# A two-helix minibinder on SPC25

The starting design is a 73-residue minibinder that lays two helices against kinetochore protein SPC25 from fabids. Its structures and all the binding effects described here, however believable, are computed and have not been measured.

Target sequence: MASICDTDIPLQLKNIDAFFASYRNSLQSITATAIKTARSQSQLTDVKAKLREAEDELVKALAVKTRREAKRMALKDSIASVKERVEVMKTKIQRQRSKCEECASVVSQHRLVLAASEQKSSESNELKDEAQEAISWYNRILGFHVEGGHGVKFTFKNIDENNPNEEFCFTIRHEDDMYTLLNCEPSLKDIDKLIHELNKTNGLFKFVRTMRRKFQEAVTQGSSRLKLVMLQSSRPCQGERI

Starting design: MSSAEERAARLRFHKKILQRMLRSIEREFEEDEDGSPESIIELILWMIFYLFQLLYVELELEEAEEEERRRRR

Here is the predicted structure of the unmutated complex.
């Protein structure tokens, strides 16, 4: 028993040592593999994060590109619209030039007749009468006339439907590159603002159209407060003149 | 100042205002973006009206200036 055990014991100890050495080597191999796997998983996580960041950057870049393309398309549409508007304006300008040339030809003919001779004062009177007749016809149709004096007086009729012959007027003067109001009958509350805008823009035609509108508004507001009568007839004229 | 000189001065001022009116109409014609036929016709109608006014004033002014010249000799 003891001799056999003594022989067996050294052999078993050697087998146990070989087993532990093998076991230790296996654990070291498993540990090394686990470290390698953890590093690979970390690298994969980093690559996935970088891919997600690149995908996010791409989405942002595509959104910017899409906005730029939409802006470019909108600008192209605006350019096409402006080109169409320019063509319409060219046609309007040509019509205006043709009418201005016709009027300039008439004025030139009248001026030539006047320059011909003082001995033709009766012809000059006929030309003046013809001009005055045309002016009177326009004055009647437009309900409007213009008179010179110390200032230029603008007079409107047909402002009040209930009293079409009532006259509404104002007088302006232009000195030192400034328009001044000499008179306004009836008085208007906003006149100082209108004169300021006139002097800012030099828009004399627009000012005169606005004055007619303001006179109409003053009558309507007065009528609305006192009478409350037949409101359906108060329709503004397109273009503010007949 | 003589009556003829006063009349001529008033007519020169009237002419100035009519010329400024016509320039104002021309600017509105050039700036008209809506381009409606009614808007264009209205501007042309007003231009013709003020051209007739200008013609009358120029004829009157020529008379007033001739009278001024006669009074000076």

Helix 1 crosses the target's strands and loops near Val152 and His174, then reaches the target's Phe205. Helix 2 sets aromatic side chains against the target's Ile135, Tyr138 and Phe144, and ends with glutamates beside the target's Lys128. Each step makes one or more swaps in the running best, initially the starting design, and is compared with it.

## Helix 2 and the loop before it

Q: What does E33R/L59S/E63Q do?

A: Predicted binding is greatly reduced, and the variant cannot be placed reliably. Binder Leu59 had rested on the target's Leu127 and Lys128, and Glu63 had paired with that lysine, while loop residue Glu33 had no lasting contact. Losing nonpolar surface and a charge together may be costly, but no single swap can be blamed. The start remains the running best.

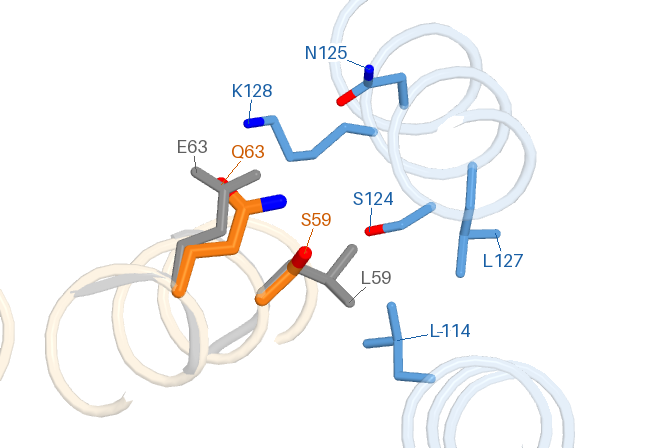
L59S and E63Q near target Leu127 and Lys128, with old side chains gray, new ones orange and target residues blue. The close-ups each come from a single predicted structure, whose polar contacts are dashed; the text counts only contacts that most of the models share.

Q: How does E38Q fare?

A: Predicted binding is essentially unchanged. Neither side chain holds a contact from this early position in helix 2. The binder shifts, bringing its Leu51 and Leu55 against the target's Leu114 and Ser117, to no evident benefit. The swap is not kept.

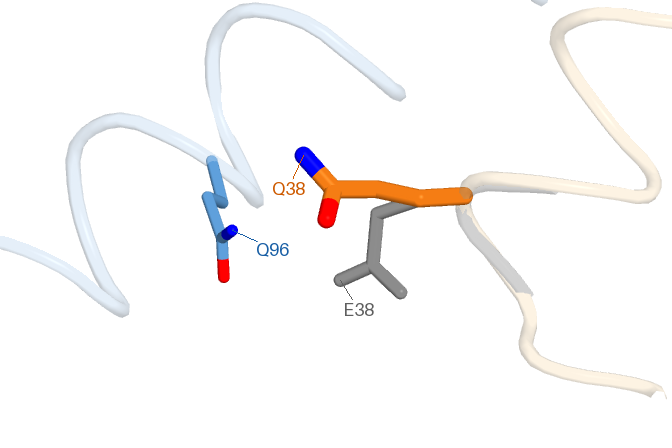
E38Q with target Gln96.

Q: What follows from E63K?

A: It brings a large predicted loss and is dropped. The binder's salt bridge to target Lys128 gives way to two positive charges close together, the likely cause. The pose moves, and new packing of binder Tyr50 on target Phe144 does not compensate.

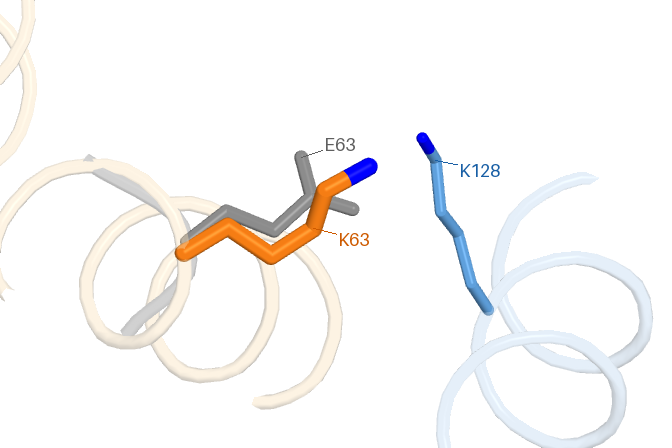
E63K beside target Lys128.

Q: What happens with G35E?

A: The prediction stays about level. Neither glycine nor glutamate engages the target from this binder loop, although the pose shifts. Gly35 stays.

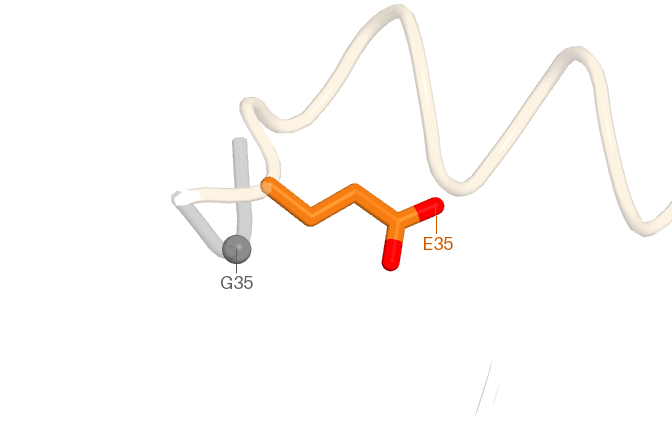
G35E, with no target residue near enough to draw.

## Along both helices

Q: How does S24D/L45I/E63Q compare?

A: It comes out far behind in the prediction and is discarded. Binder Asp24 keeps serine's hydrogen bonds to the backbone of target Leu204 and Phe205, but packs on Gly203 in place of Leu204. Binder Ile45 meets target Tyr138 and Leu142, where leucine only grazed Tyr138. Binder Gln63 reduces the salt bridge with target Lys128 to a hydrogen bond.

As the pose shifts, the binder's Lys16 and Arg20 also lose contacts with the target's His174 and Tyr179, respectively. The lost charge pair and a disturbed helix 1 are both plausible causes.

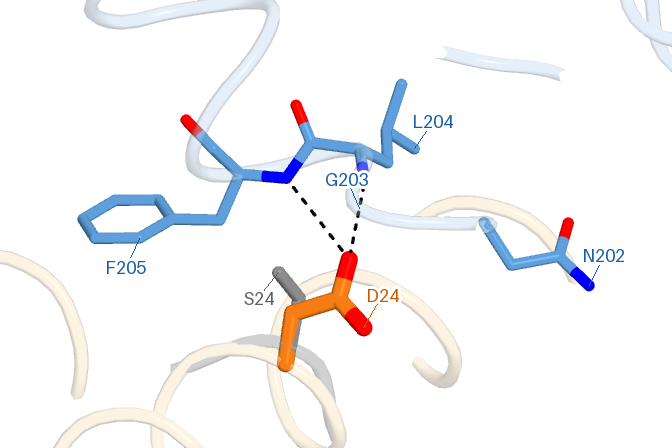
S24D beside target Gly203, Leu204 and Phe205.

Q: What is the effect of F13E/E38D/L55Y?

A: The variant is expected to be a much weaker binder, has no dependable pose and is set aside. Binder Phe13 had lain against the target's Gly151, Val152, Arg173 and His174, whereas Glu38 and Leu55 had no persistent partners. Replacing that ring with a charge is the natural suspect, though the bulkier Tyr55 could contribute.

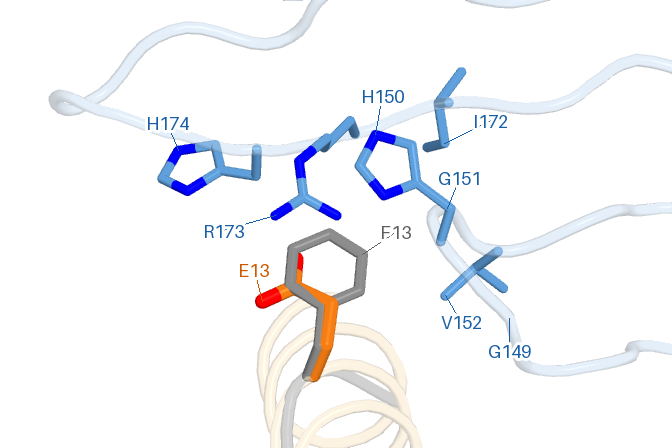
F13E among target Gly151, Val152, Arg173 and His174.

Q: Where does E28N leave the design?

A: Predicted binding falls sharply, so Glu28 stays. Binder Asn28 still touches target Phe205 but loses the salt bridge to Arg209 and the hydrogen bond to the Lys206 backbone. A shorter, neutral side chain apparently cannot serve this basic patch. Binder Tyr50 settles on target Phe144 in the shifted pose without making up the loss.

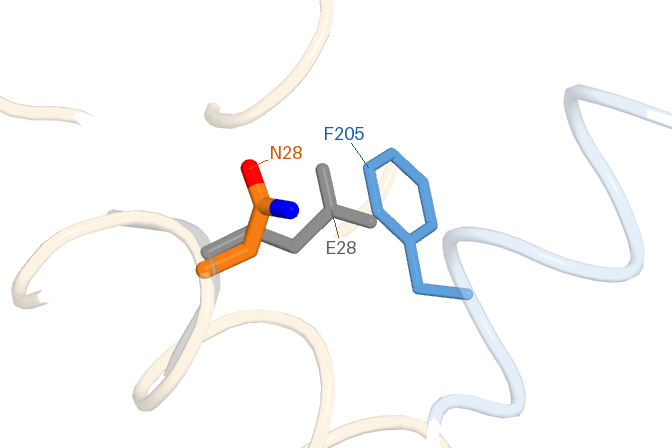
E28N against target Phe205.

## Helix 1 and the target's strands

Q: What does H14F do?

A: Predicted binding is improved, and this becomes the running best. Binder Phe14 gives up histidine's hydrogen bond to the backbone of target Gly148, keeps the packing on Glu147, Gly148 and Val152, and adds Val146. The pose adjusts, and binder Arg20 gains a hydrogen bond to target His174. Covering the two valines with a nonpolar ring seems worth more than the lost bond.

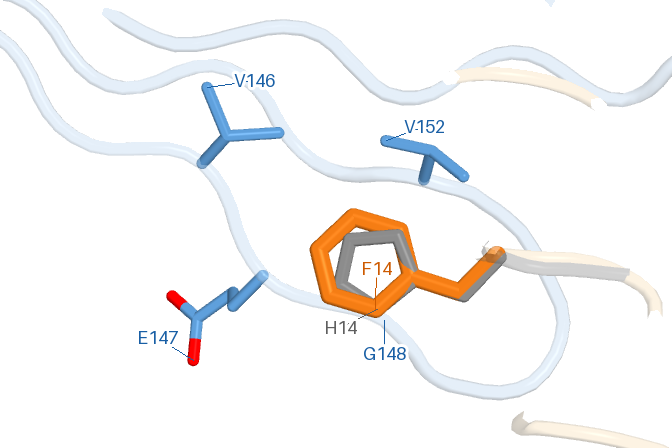
H14F with target Val146, Glu147, Gly148 and Val152.

Q: How does F14V/L55D/E63K fare?

A: The predicted loss is large, with no trustworthy placement, and the swaps are dropped. In the binder, valine shrinks the side chain that covered target Val146 and Val152, and aspartate puts a charge where Leu55 now rests on target Ala131. Lysine removes the acidic partner of target Lys128. E63K was very costly alone, so the other two cannot be judged here.

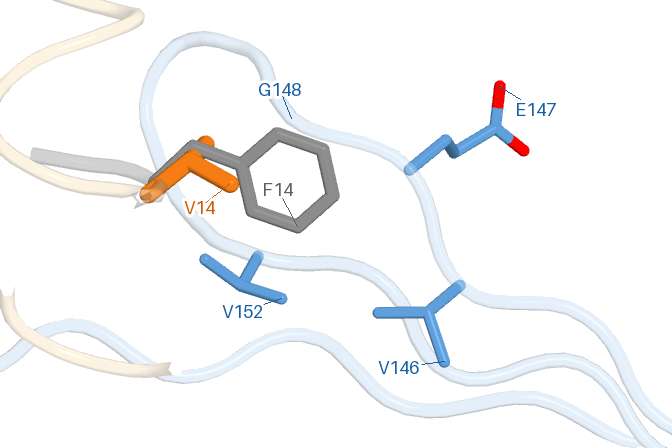
F14V with target Val146, Glu147, Gly148 and Val152.

Q: What comes of K16M?

A: Predicted binding holds about steady. Binder Met16 still leans on target His174 in a shifted pose, but lacks lysine's hydrogen bonds to that residue's ring and backbone. Those bonds appear dispensable. The running best keeps Lys16.

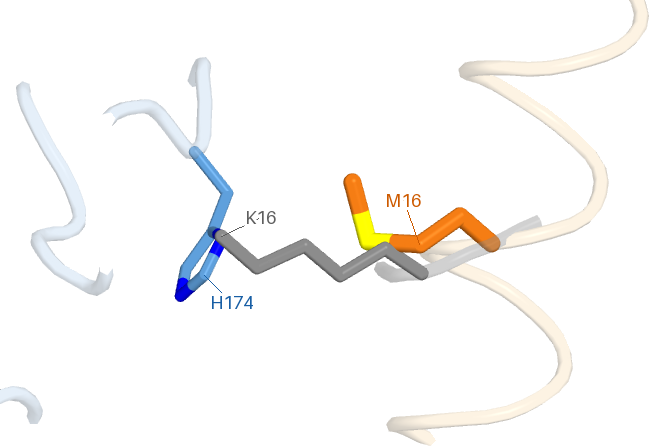
K16M against target His174.

## The helical face and the edges of the site

Q: What happens with R27S/I41K/Y50L?

A: There is no clear predicted gain or loss, and none is kept. Binder Ser27 loses arginine's hydrogen bond to the backbone of target Asn202, position 41 remains unengaged, and Leu50 loses tyrosine's glancing contact with target Phe144, Val146 and Phe154. As the binder moves, its Phe49 gains packing on target Leu142 and its Arg20 loses the bond to target His174. The lost contacts look peripheral, unless the new packing offsets them.

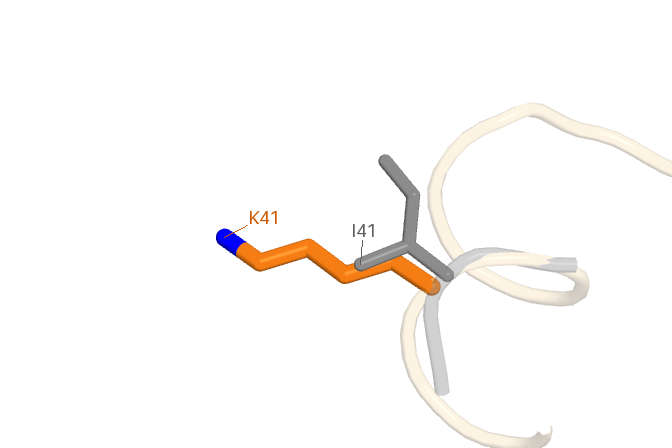
I41K, with no target residue close enough to show.

Q: How does R10N/L45M/L59I compare?

A: It comes out ahead in the prediction and becomes the running best. Binder Asn10 rests on target Gly149 as arginine did, and Ile59 keeps leucine's contacts with target Leu127 and Lys128. Binder Met45 reaches target Leu142, whereas leucine only brushed Tyr138. The shifted pose also pairs binder Glu38 with target Lys92. Flexible methionine may suit this nonpolar patch, but the credit belongs to the three swaps together.

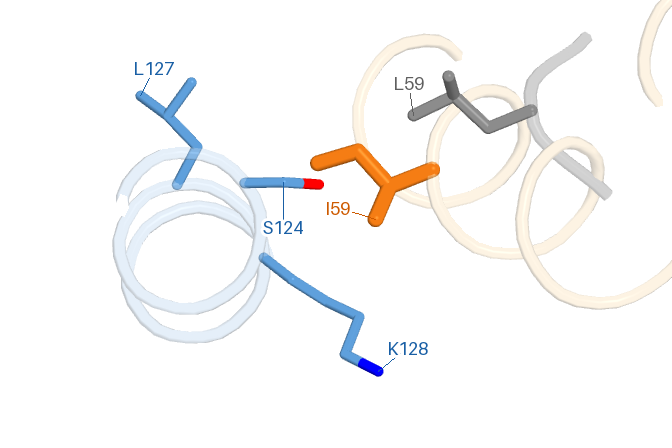
L59I near target Ser124, Leu127 and Lys128.

Q: What does A9Y/K16R/W46Y change?

A: Predicted binding is much the same, and the running best stands. Binder Tyr9 forms a hydrogen bond to target Arg173 where alanine made no contact, while Arg16 lets go of target His174. Binder Tyr46 keeps tryptophan's packing on target Leu142, Phe144 and Phe205, suggesting that a smaller ring can serve. The pose shifts, adding contact between binder Phe49 and target Leu142 and breaking binder Glu38's bridge to target Lys92.

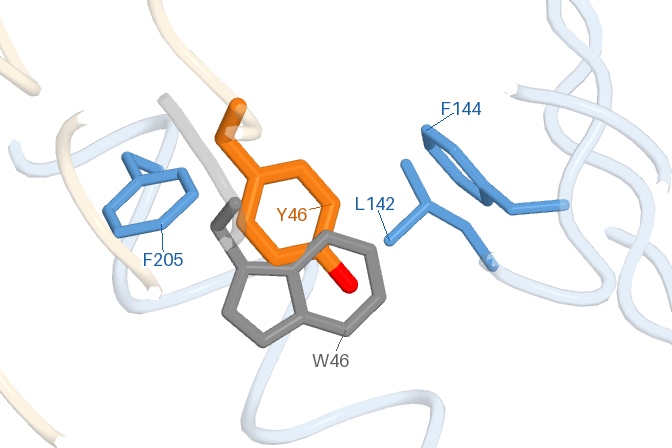
W46Y among target Leu142, Phe144 and Phe205.

Q: What is the result of I48N?

A: The variant comes out roughly even in the prediction and is not adopted. Binder Ile48 had packed on target Val107 and Tyr138, while asparagine instead touches and hydrogen-bonds to target Gln96. In the new pose, binder Glu62 pairs with target Arg111, Glu38 leaves target Lys92, and Phe52 leaves target Ala131 and Ile135. New polar contacts may balance these losses.

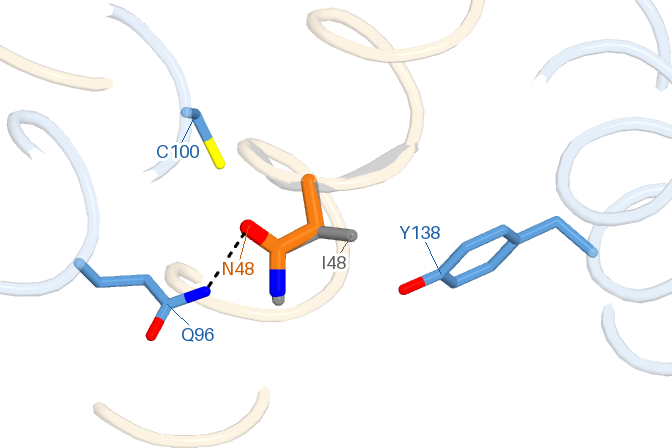
I48N with target Gln96, Cys100 and Tyr138.

Q: How does A9Y/W46Y/Q53V fare?

A: Predicted binding barely moves, so the swaps are left out. Binder Tyr9 only skims target Arg173 and Glu175, Tyr46 retains tryptophan's partners, and Val53 sits on target Ile135 as glutamine did. With the shift, binder Met45 and Phe52 pick up target Cys103 and Val113, respectively, while Lys16 loses target His174. This again suggests that Lys16's contacts are optional.

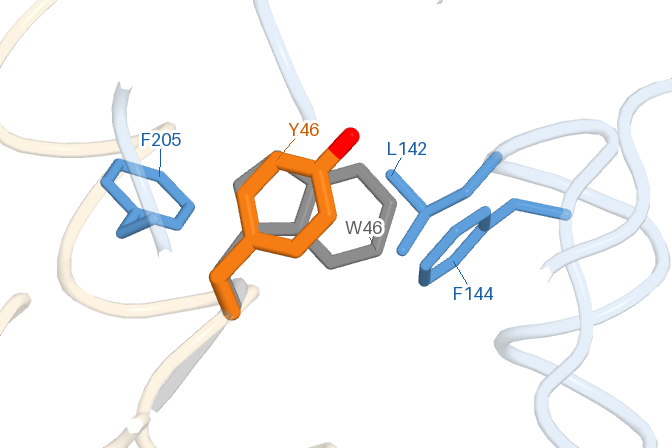
W46Y against target Leu142, Phe144 and Phe205.

Q: What follows from R27H/Y56L/I59L?

A: Predicted binding is about unchanged, and the running best is retained. Binder His27 loses the bond to the backbone of target Asn202. Binder Leu56 keeps tyrosine's packing on target Lys128 and Ile135 but not Gln132, and Leu59 matches isoleucine's contacts. The pose shifts, and binder Glu38 and Glu60 lose their salt bridges to target Lys92 and Lys128, so neither bridge appears essential.

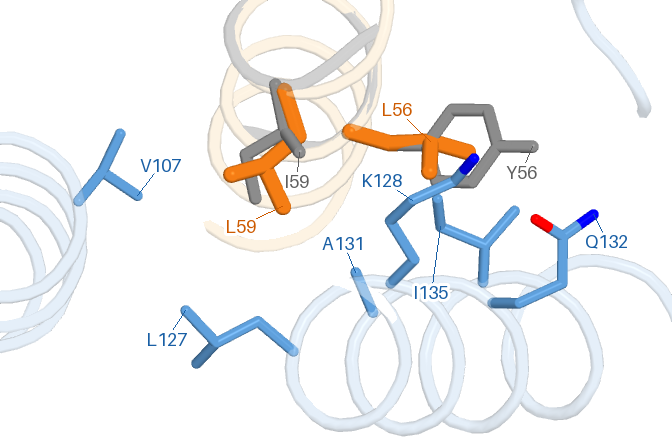
Y56L and I59L near target Leu127, Lys128, Gln132 and Ile135.

## The whole interface

The best design overall carries R10N/H14F/L45M/I59 in place of Leu59, that is, H14F followed by R10N/L45M/L59I. It is expected to be a far stronger binder than the start, and its interface is modelled with confidence.

Final design: MSSAEERAANLRFFKKILQRMLRSIEREFEEDEDGSPESIIELIMWMIFYLFQLLYVEIELEEAEEEERRRRR

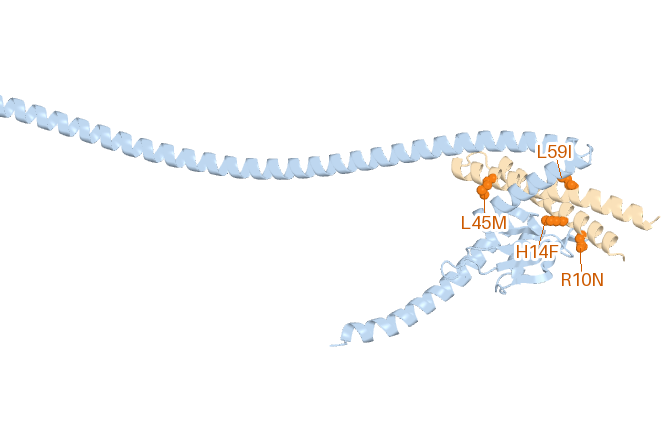
The final complex, with the target pale blue, the binder pale orange and the side chains changed from the start as orange spheres.

The predictions favor a nonpolar core held by two acidic residues. On binder helix 1, phenylalanine at 14 suits the target's Val146 and Val152. Phe13 packs nearby, and Met21 and Ile25 cover target Phe205, though these three are never varied alone.

On binder helix 2, tryptophan or tyrosine at 46 fits target Leu142, Phe144 and Phe205, while the untested Phe49 and Phe52 cover target Tyr138. Methionine at 45 belongs to a favorable combination, and leucine or isoleucine at 59 fits target Leu127 and Lys128.

The clearest predicted needs are binder Glu28 facing target Arg209 and Glu63 facing target Lys128. Binder positions 16, 27, 35, 38 and 48 tolerate the changes tried. The predictions argue against a short neutral residue at 28 or a positive charge at 63. Less certainly, since these swaps come only in groups, they also disfavor neutralizing 63, shrinking 14, and putting charged or polar side chains at 13 or 59.